# Designing a minibinder against alpha-1,2-mannosidase

A phenylalanine on one of the target's helices marks this site, with an arginine beside it and a glycine about one turn along. The target is an alpha-1,2-mannosidase from Deuterostomia, and the sequence shown may be only part of the protein. All structures and binding outcomes here are computational predictions, and none comes from an assay.

Target sequence: MSLFFLQYQNSEVSVFEVNIRFIGGLLAAYYLSGQEVFKIKAVQLAGKLLPAFNTPTGIPWAMVNLKSGVGRNWGWASAGSSILSEFGTLHMEFVHLSYLTGNPVYYEKVMHIRKLLQKMDRPNGLYPNYLNPRTGRWGQHHTSMGGLGDSFYEYLLKAWLMSDKMDVEARKMYDDAIEVIIVH

Starting binder: SKLEKLRALLKFLKAWKKETKMRKEELKYKKKNGGSHFDDDDDDDDDFARRGRSSFESWMKFLDEFSEFLDELIRYFERQLRREEEEEEEEQ

The 92-residue binder meets the target with two helices and the loop between them. Each round makes one replacement in the incumbent, the best design so far, and compares the result with it.

## The binder's two helices

Round 1. What does F12H, in binder helix 1, do to binding?

Prediction: The replacement is predicted to diminish binding greatly. Binder Phe12 lies across target Gly25, Ala28, Ala29 and Leu32, a nonpolar surface whose small residues leave room for a ring. Histidine adds a hydrogen bond to the Gly25 backbone but loses Ala28, and binder Leu13, Phe62 and Phe69 also lose contacts. The new bond probably cannot repay the cost of burying a polar ring. Phe12 stays.

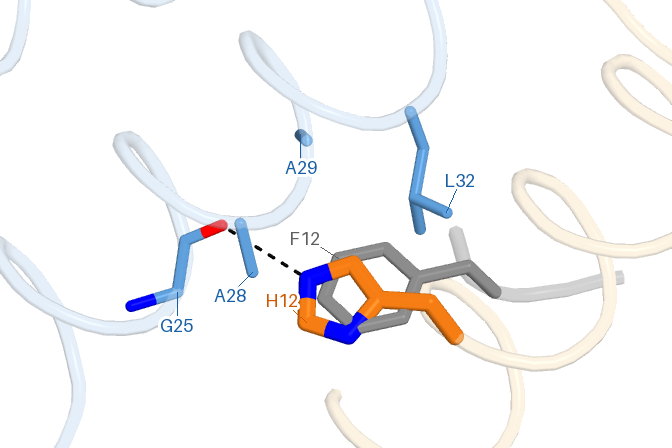
F12H, with the old side chain in gray, the new one in orange, and target Gly25, Ala28, Ala29 and Leu32 in blue. The close-ups each come from a single predicted structure, whose polar contacts are dashed; the text goes by what most predictions agree on, which may be fewer bonds.

Round 2. How does the design fare with F69W, in binder helix 2?

Prediction: It is predicted to bind about as well as the incumbent. Binder Phe69 rests against target Lys41, and tryptophan keeps that contact while reaching target Phe5 and Leu26. There seems to be room for the larger ring, but the extra contact brings no clear benefit, so Phe69 remains.

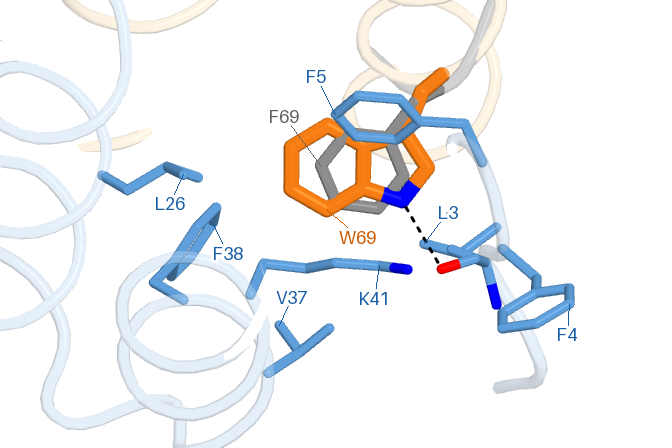
F69W beside target Phe5, Leu26 and Lys41.

Round 3. What follows from W16F, in binder helix 1?

Prediction: This replacement is predicted to boost binding. Binder Trp16 touches target Phe22, Gly25 and Leu26. Phenylalanine keeps Phe22 and Gly25, while Leu26 now meets binder Phe66 from the other helix. In the loop, binder Phe48 loses target Trp74. The smaller ring may let both helices settle around this nonpolar patch, and it has no indole NH needing a hydrogen-bond partner. W16F is carried forward in the new incumbent.

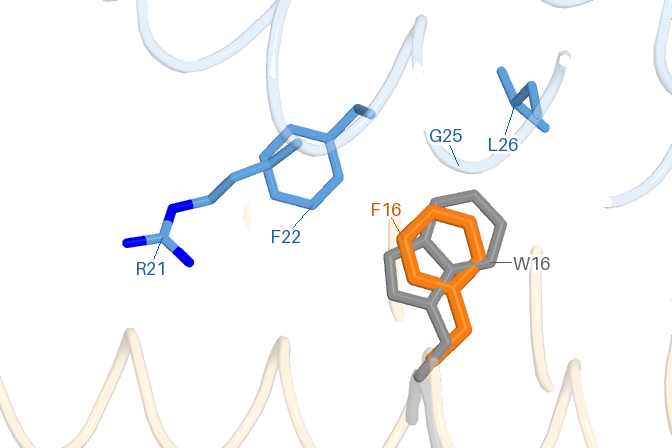
W16F beside target Arg21, Phe22, Gly25 and Leu26.

## Around target Phe38 and Arg21

Round 4. What happens with L9F, early in binder helix 1?

Prediction: The variant is a far poorer predicted binder. Binder Leu9 nestles against target Ser33 and Phe38. With phenylalanine, the binder cannot be placed reliably on the target, so there are no new contacts to interpret. Both side chains are hydrophobic, which suggests that size or shape matters here. Leu9 is retained.

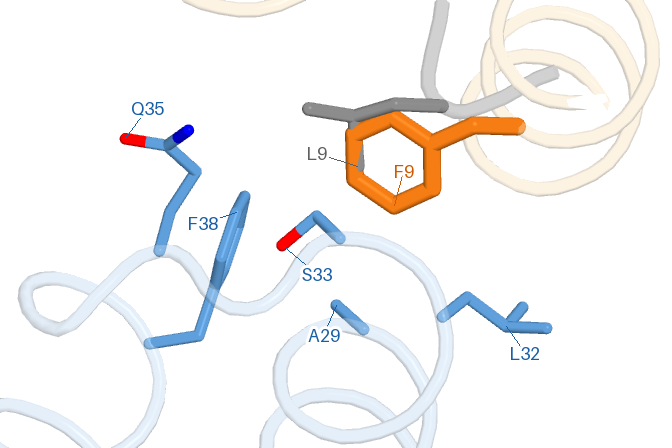
L9F near target Ala29, Leu32, Ser33 and Phe38.

Round 5. How does R23Y, late in binder helix 1, compare?

Prediction: The variant is a better predicted binder. Binder Arg23 forms a salt bridge with target Glu17, but it also holds its positive charge close to that of target Arg21. Tyrosine lies against both residues while carrying no charge. Relief from repulsion, with a ring for those long side chains to rest on, plausibly outweighs the lost salt bridge. Elsewhere, binder Phe38 gains target Trp74 and binder Ser58 loses target Glu12. R23Y joins W16F in the incumbent.

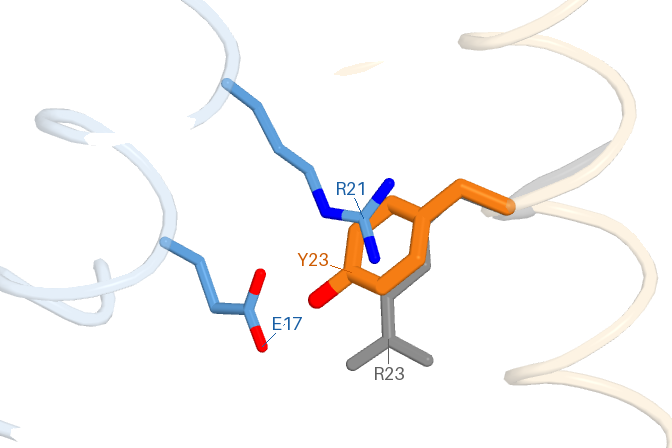
R23Y beside target Glu17 and Arg21.

Round 6. What is the effect of F77Q, far along binder helix 2?

Prediction: Predicted binding is essentially unchanged. Binder Phe77 leans on target Gln35 and Phe38, whereas glutamine gives up that packing and hydrogen-bonds to Gln35. At this edge of the interface, one interaction may compensate for the other. The incumbent keeps Phe77.

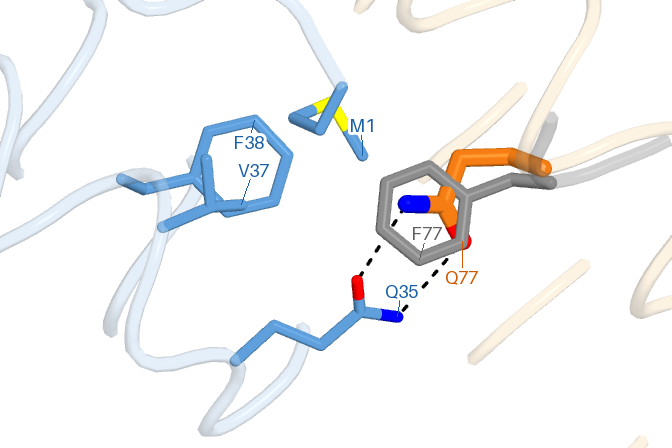
F77Q near target Met1, Gln35, Val37 and Phe38.

Round 7. What does F16Q do in binder helix 1?

Prediction: The design is predicted to bind much worse. In the incumbent, binder Phe16 covers target Arg21, Phe22 and Gly25. The glutamine variant yields no trustworthy model of the complex. Since tryptophan and phenylalanine both sit against this patch, it probably calls for a broad nonpolar face, which a flexible amide cannot supply. Phe16 stays.

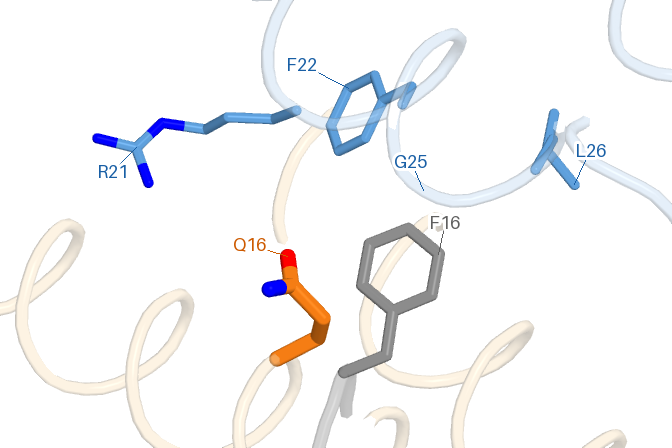
F16Q with target Arg21, Phe22, Gly25 and Leu26.

Round 8. How does the design respond to L9H, in binder helix 1?

Prediction: L9H is predicted to diminish binding sharply. Where binder Leu9 meets target Ser33 and Phe38, histidine leaves the binding arrangement uncertain. Like phenylalanine, it puts a flat ring in place of a branched aliphatic group, and it adds polarity. Either feature could be responsible, and the replacement is dropped.

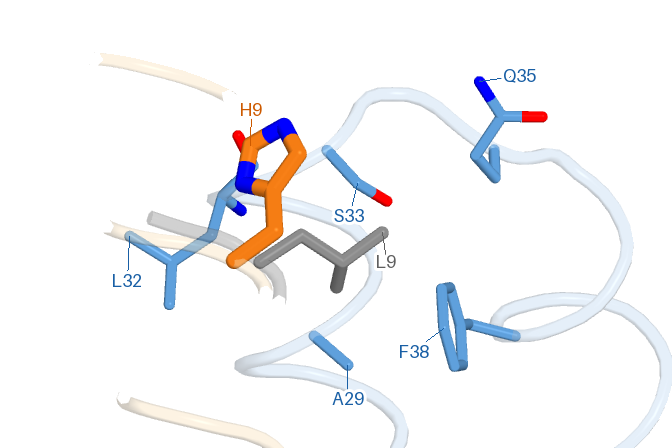
L9H with target Ala29, Leu32, Ser33 and Phe38.

## The rim of the interface

Round 9. What comes of S55N, near the start of binder helix 2?

Prediction: The variant is a comparable predicted binder. Binder Ser55 hydrogen-bonds to target Glu12 and Arg72. Asparagine makes neither bond and touches target Met63 instead, while binder Phe38 loses target Trp74. Hydrogen bonds at a rim compete with water, which may explain why these seem dispensable. Ser55 remains.

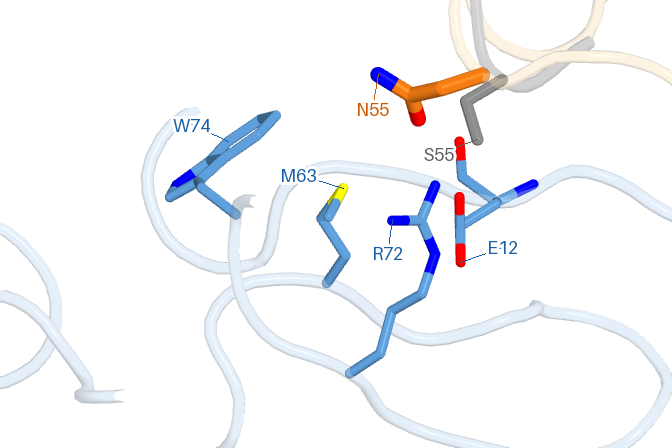
S55N among target Glu12, Met63, Arg72 and Trp74.

Round 10. What does E65H change, midway along binder helix 2?

Prediction: Modelled binding stays about level. Binder Glu65 hydrogen-bonds to target Gln9, whereas histidine lies against target Phe4, Gln7 and Tyr8. Binder Phe66 also picks up target Phe4. This looks like an even exchange of a polar bond for packing, and the replacement is not adopted.

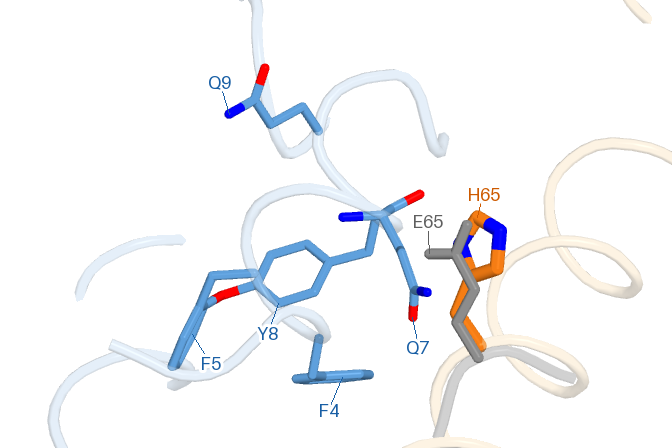
E65H beside target Phe4, Gln7, Tyr8 and Gln9.

Round 11. How does A8K, early in binder helix 1, fare?

Prediction: The design is predicted to bind much as before. Binder Ala8 touches target Leu32, while lysine finds no lasting partner. The long charged side chain probably points into solvent, and the alanine contact appears to contribute little. Ala8 stays.

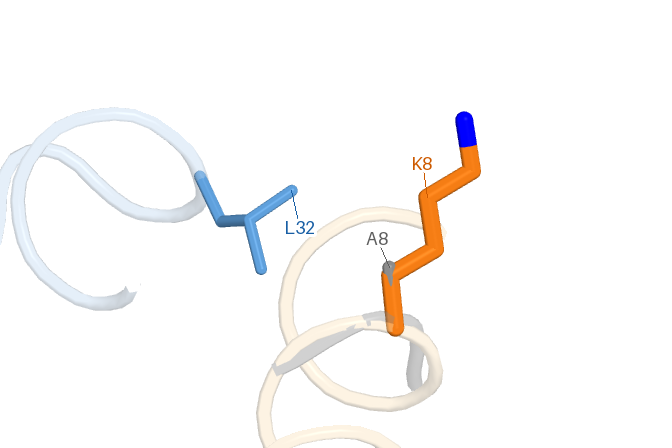
A8K near target Leu32.

Round 12. What follows from E19Y, in binder helix 1?

Prediction: The result is a much poorer predicted binder. Binder Glu19 only grazes target Arg21 in the incumbent, while tyrosine both rests against it and hydrogen-bonds to it. Binder Ser58 also regains target Glu12, but binder Thr20 loses target Phe22 and binder Tyr23 loses target Glu17. The bulky ring may displace its neighbours, and removing a negative charge near Arg21 may add to the cost. Glu19 is kept.

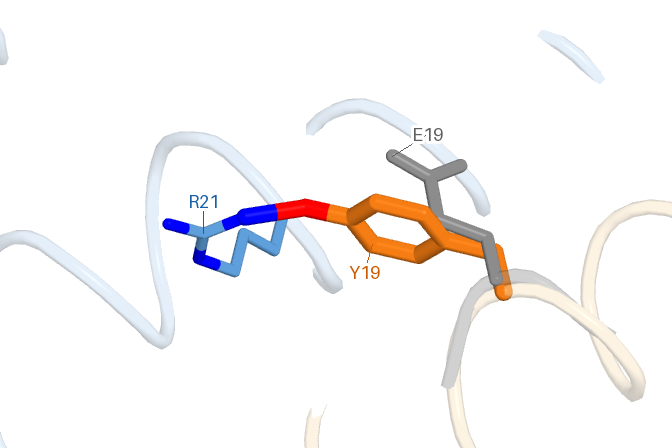
E19Y beside target Arg21.

## The binder's connecting loop

Round 13. What happens with H37E, in the binder loop?

Prediction: Predicted binding hardly moves. Binder His37 touches target Trp74 and Trp76, with a backbone hydrogen bond to Trp76. Glutamate keeps that bond and the Trp74 contact, but brings its charge near target Glu17 and Glu86. Elsewhere, binder Glu65 gains target Phe4. A flexible, hydrated loop may soften the repulsion. His37 remains.

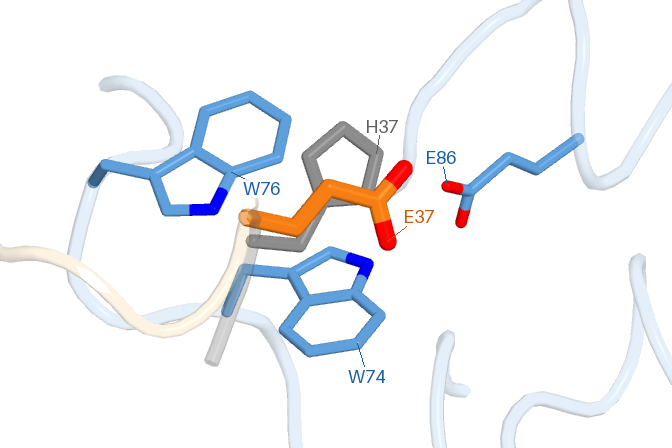
H37E near target Trp74, Trp76 and Glu86.

Round 14. What is the effect of F38M, at the next loop position?

Prediction: The variant is predicted to bind about equally well. Binder Phe38 lies against target Trp74, but methionine makes no consistent contact. Binder His37 also stops packing against target Trp76, and binder Arg51 approaches the similarly charged target Arg72. The loop's packing against these tryptophans therefore seems to matter little. The incumbent is unchanged.

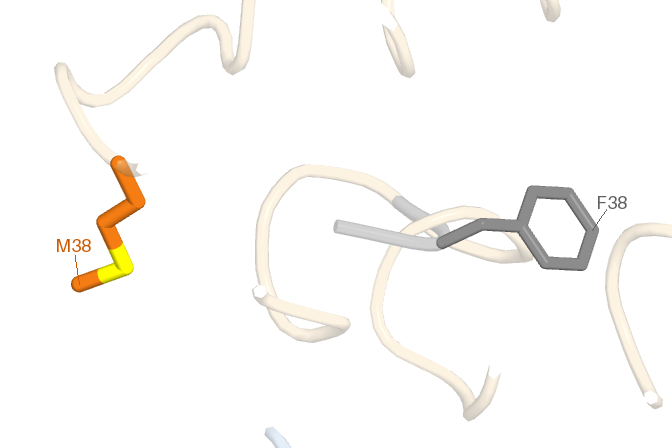
F38M, with the old binder laid onto the new pose and no target residue close enough to be drawn.

Round 15. How does R51S, late in the binder loop, compare?

Prediction: It gives a similar predicted binder. Binder Arg51 only brushes target Asn10 and Asn65, and serine is just within reach of target Arg72. Binder Ser58 gains target Glu12, and binder Phe62 and Glu65 gain target Phe4, without evident benefit. Neither side chain at position 51 seems engaged enough to matter. Arg51 stays.

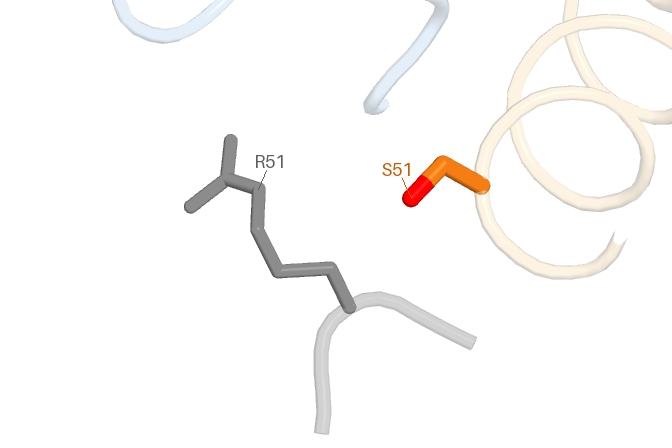
R51S, with the old binder superimposed on the new pose and no target residue near enough to be shown.

## The nonpolar faces of the helices

Round 16. What does F62L do in binder helix 2?

Prediction: It is predicted to diminish binding by a wide margin. Binder Phe62 sits among target Phe5, Val13, Val18, Phe22, Leu45 and Leu66. Leucine reaches only Phe5 and Phe22, and binder Phe16 and Thr20 both lose target Phe22. Binder Lys61 gains target Gln9, while binder Arg51 nears the like charge of target Arg72. Leucine probably underfills the pocket, loosening the other helix as well. Phe62 is retained.

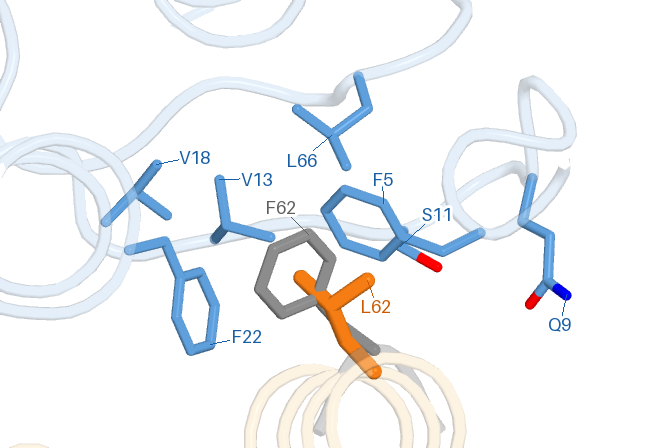
F62L among target Phe5, Val13, Val18, Phe22 and Leu66.

Round 17. What comes of L9K, in binder helix 1?

Prediction: The design is predicted to bind far worse. Binder Leu9 fits against target Ser33 and Phe38, but no dependable placement emerges with lysine. Burying a charge would be costly, and lysine, like phenylalanine and histidine, lacks leucine's compact branched shape. Together, these variants suggest a snug nonpolar site. Leu9 stays.

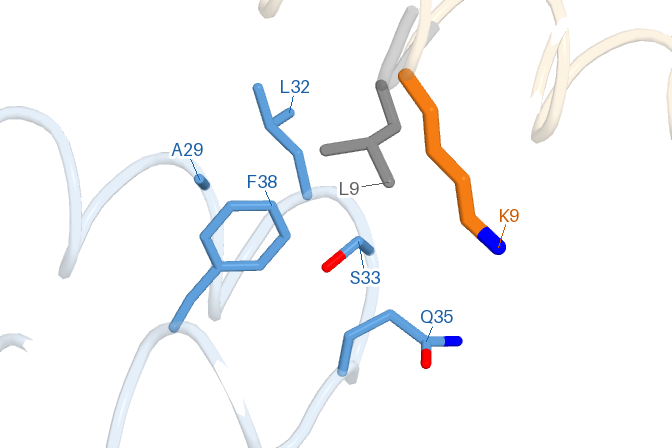
L9K near target Ala29, Leu32, Ser33 and Phe38.

## The whole interface

The best design overall carries W16F and R23Y. It is predicted to bind better than the starting design, and its interface is modelled with confidence.

Final binder: SKLEKLRALLKFLKAFKKETKMYKEELKYKKKNGGSHFDDDDDDDDDFARRGRSSFESWMKFLDEFSEFLDELIRYFERQLRREEEEEEEEQ

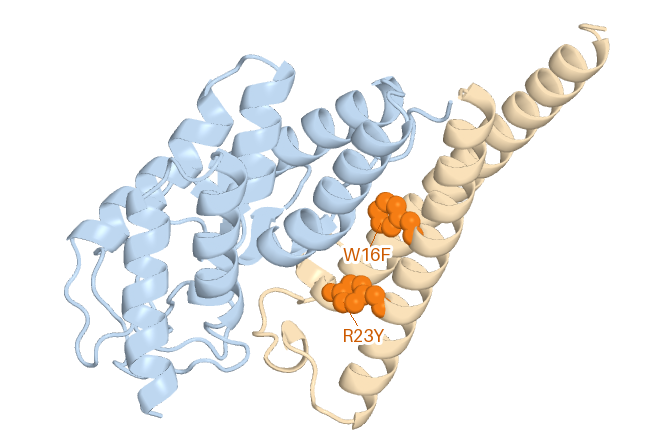
The final complex, with the target in pale blue, the binder in pale orange, and the side chains changed by W16F and R23Y as orange spheres.

The predictions favor a binder that lays well-fitted nonpolar side chains around target Phe22 and along the helical surface leading to target Phe38. In binder helix 1, that means leucine at position 9, a nonpolar ring at 12, and phenylalanine in preference to tryptophan at 16. In helix 2, it means a ring that fills the pocket at position 62. Binder Trp59, Leu63 and Phe66 also surround target Phe22, though no replacement tests them.

Beside target Arg21, the predictions favor tyrosine over arginine at binder position 23, but glutamate over tyrosine at 19. Binder positions 8, 37, 38, 51, 55, 65, 69 and 77 each tolerate the one alternative tried, with no clear gain.

The choices to avoid, by these predictions, are a ring or a positive charge at binder position 9, polar side chains at 12 and 16, a bulky ring at 19 and a smaller side chain at 62. They favor close fit in the nonpolar core over extra contacts at the rim.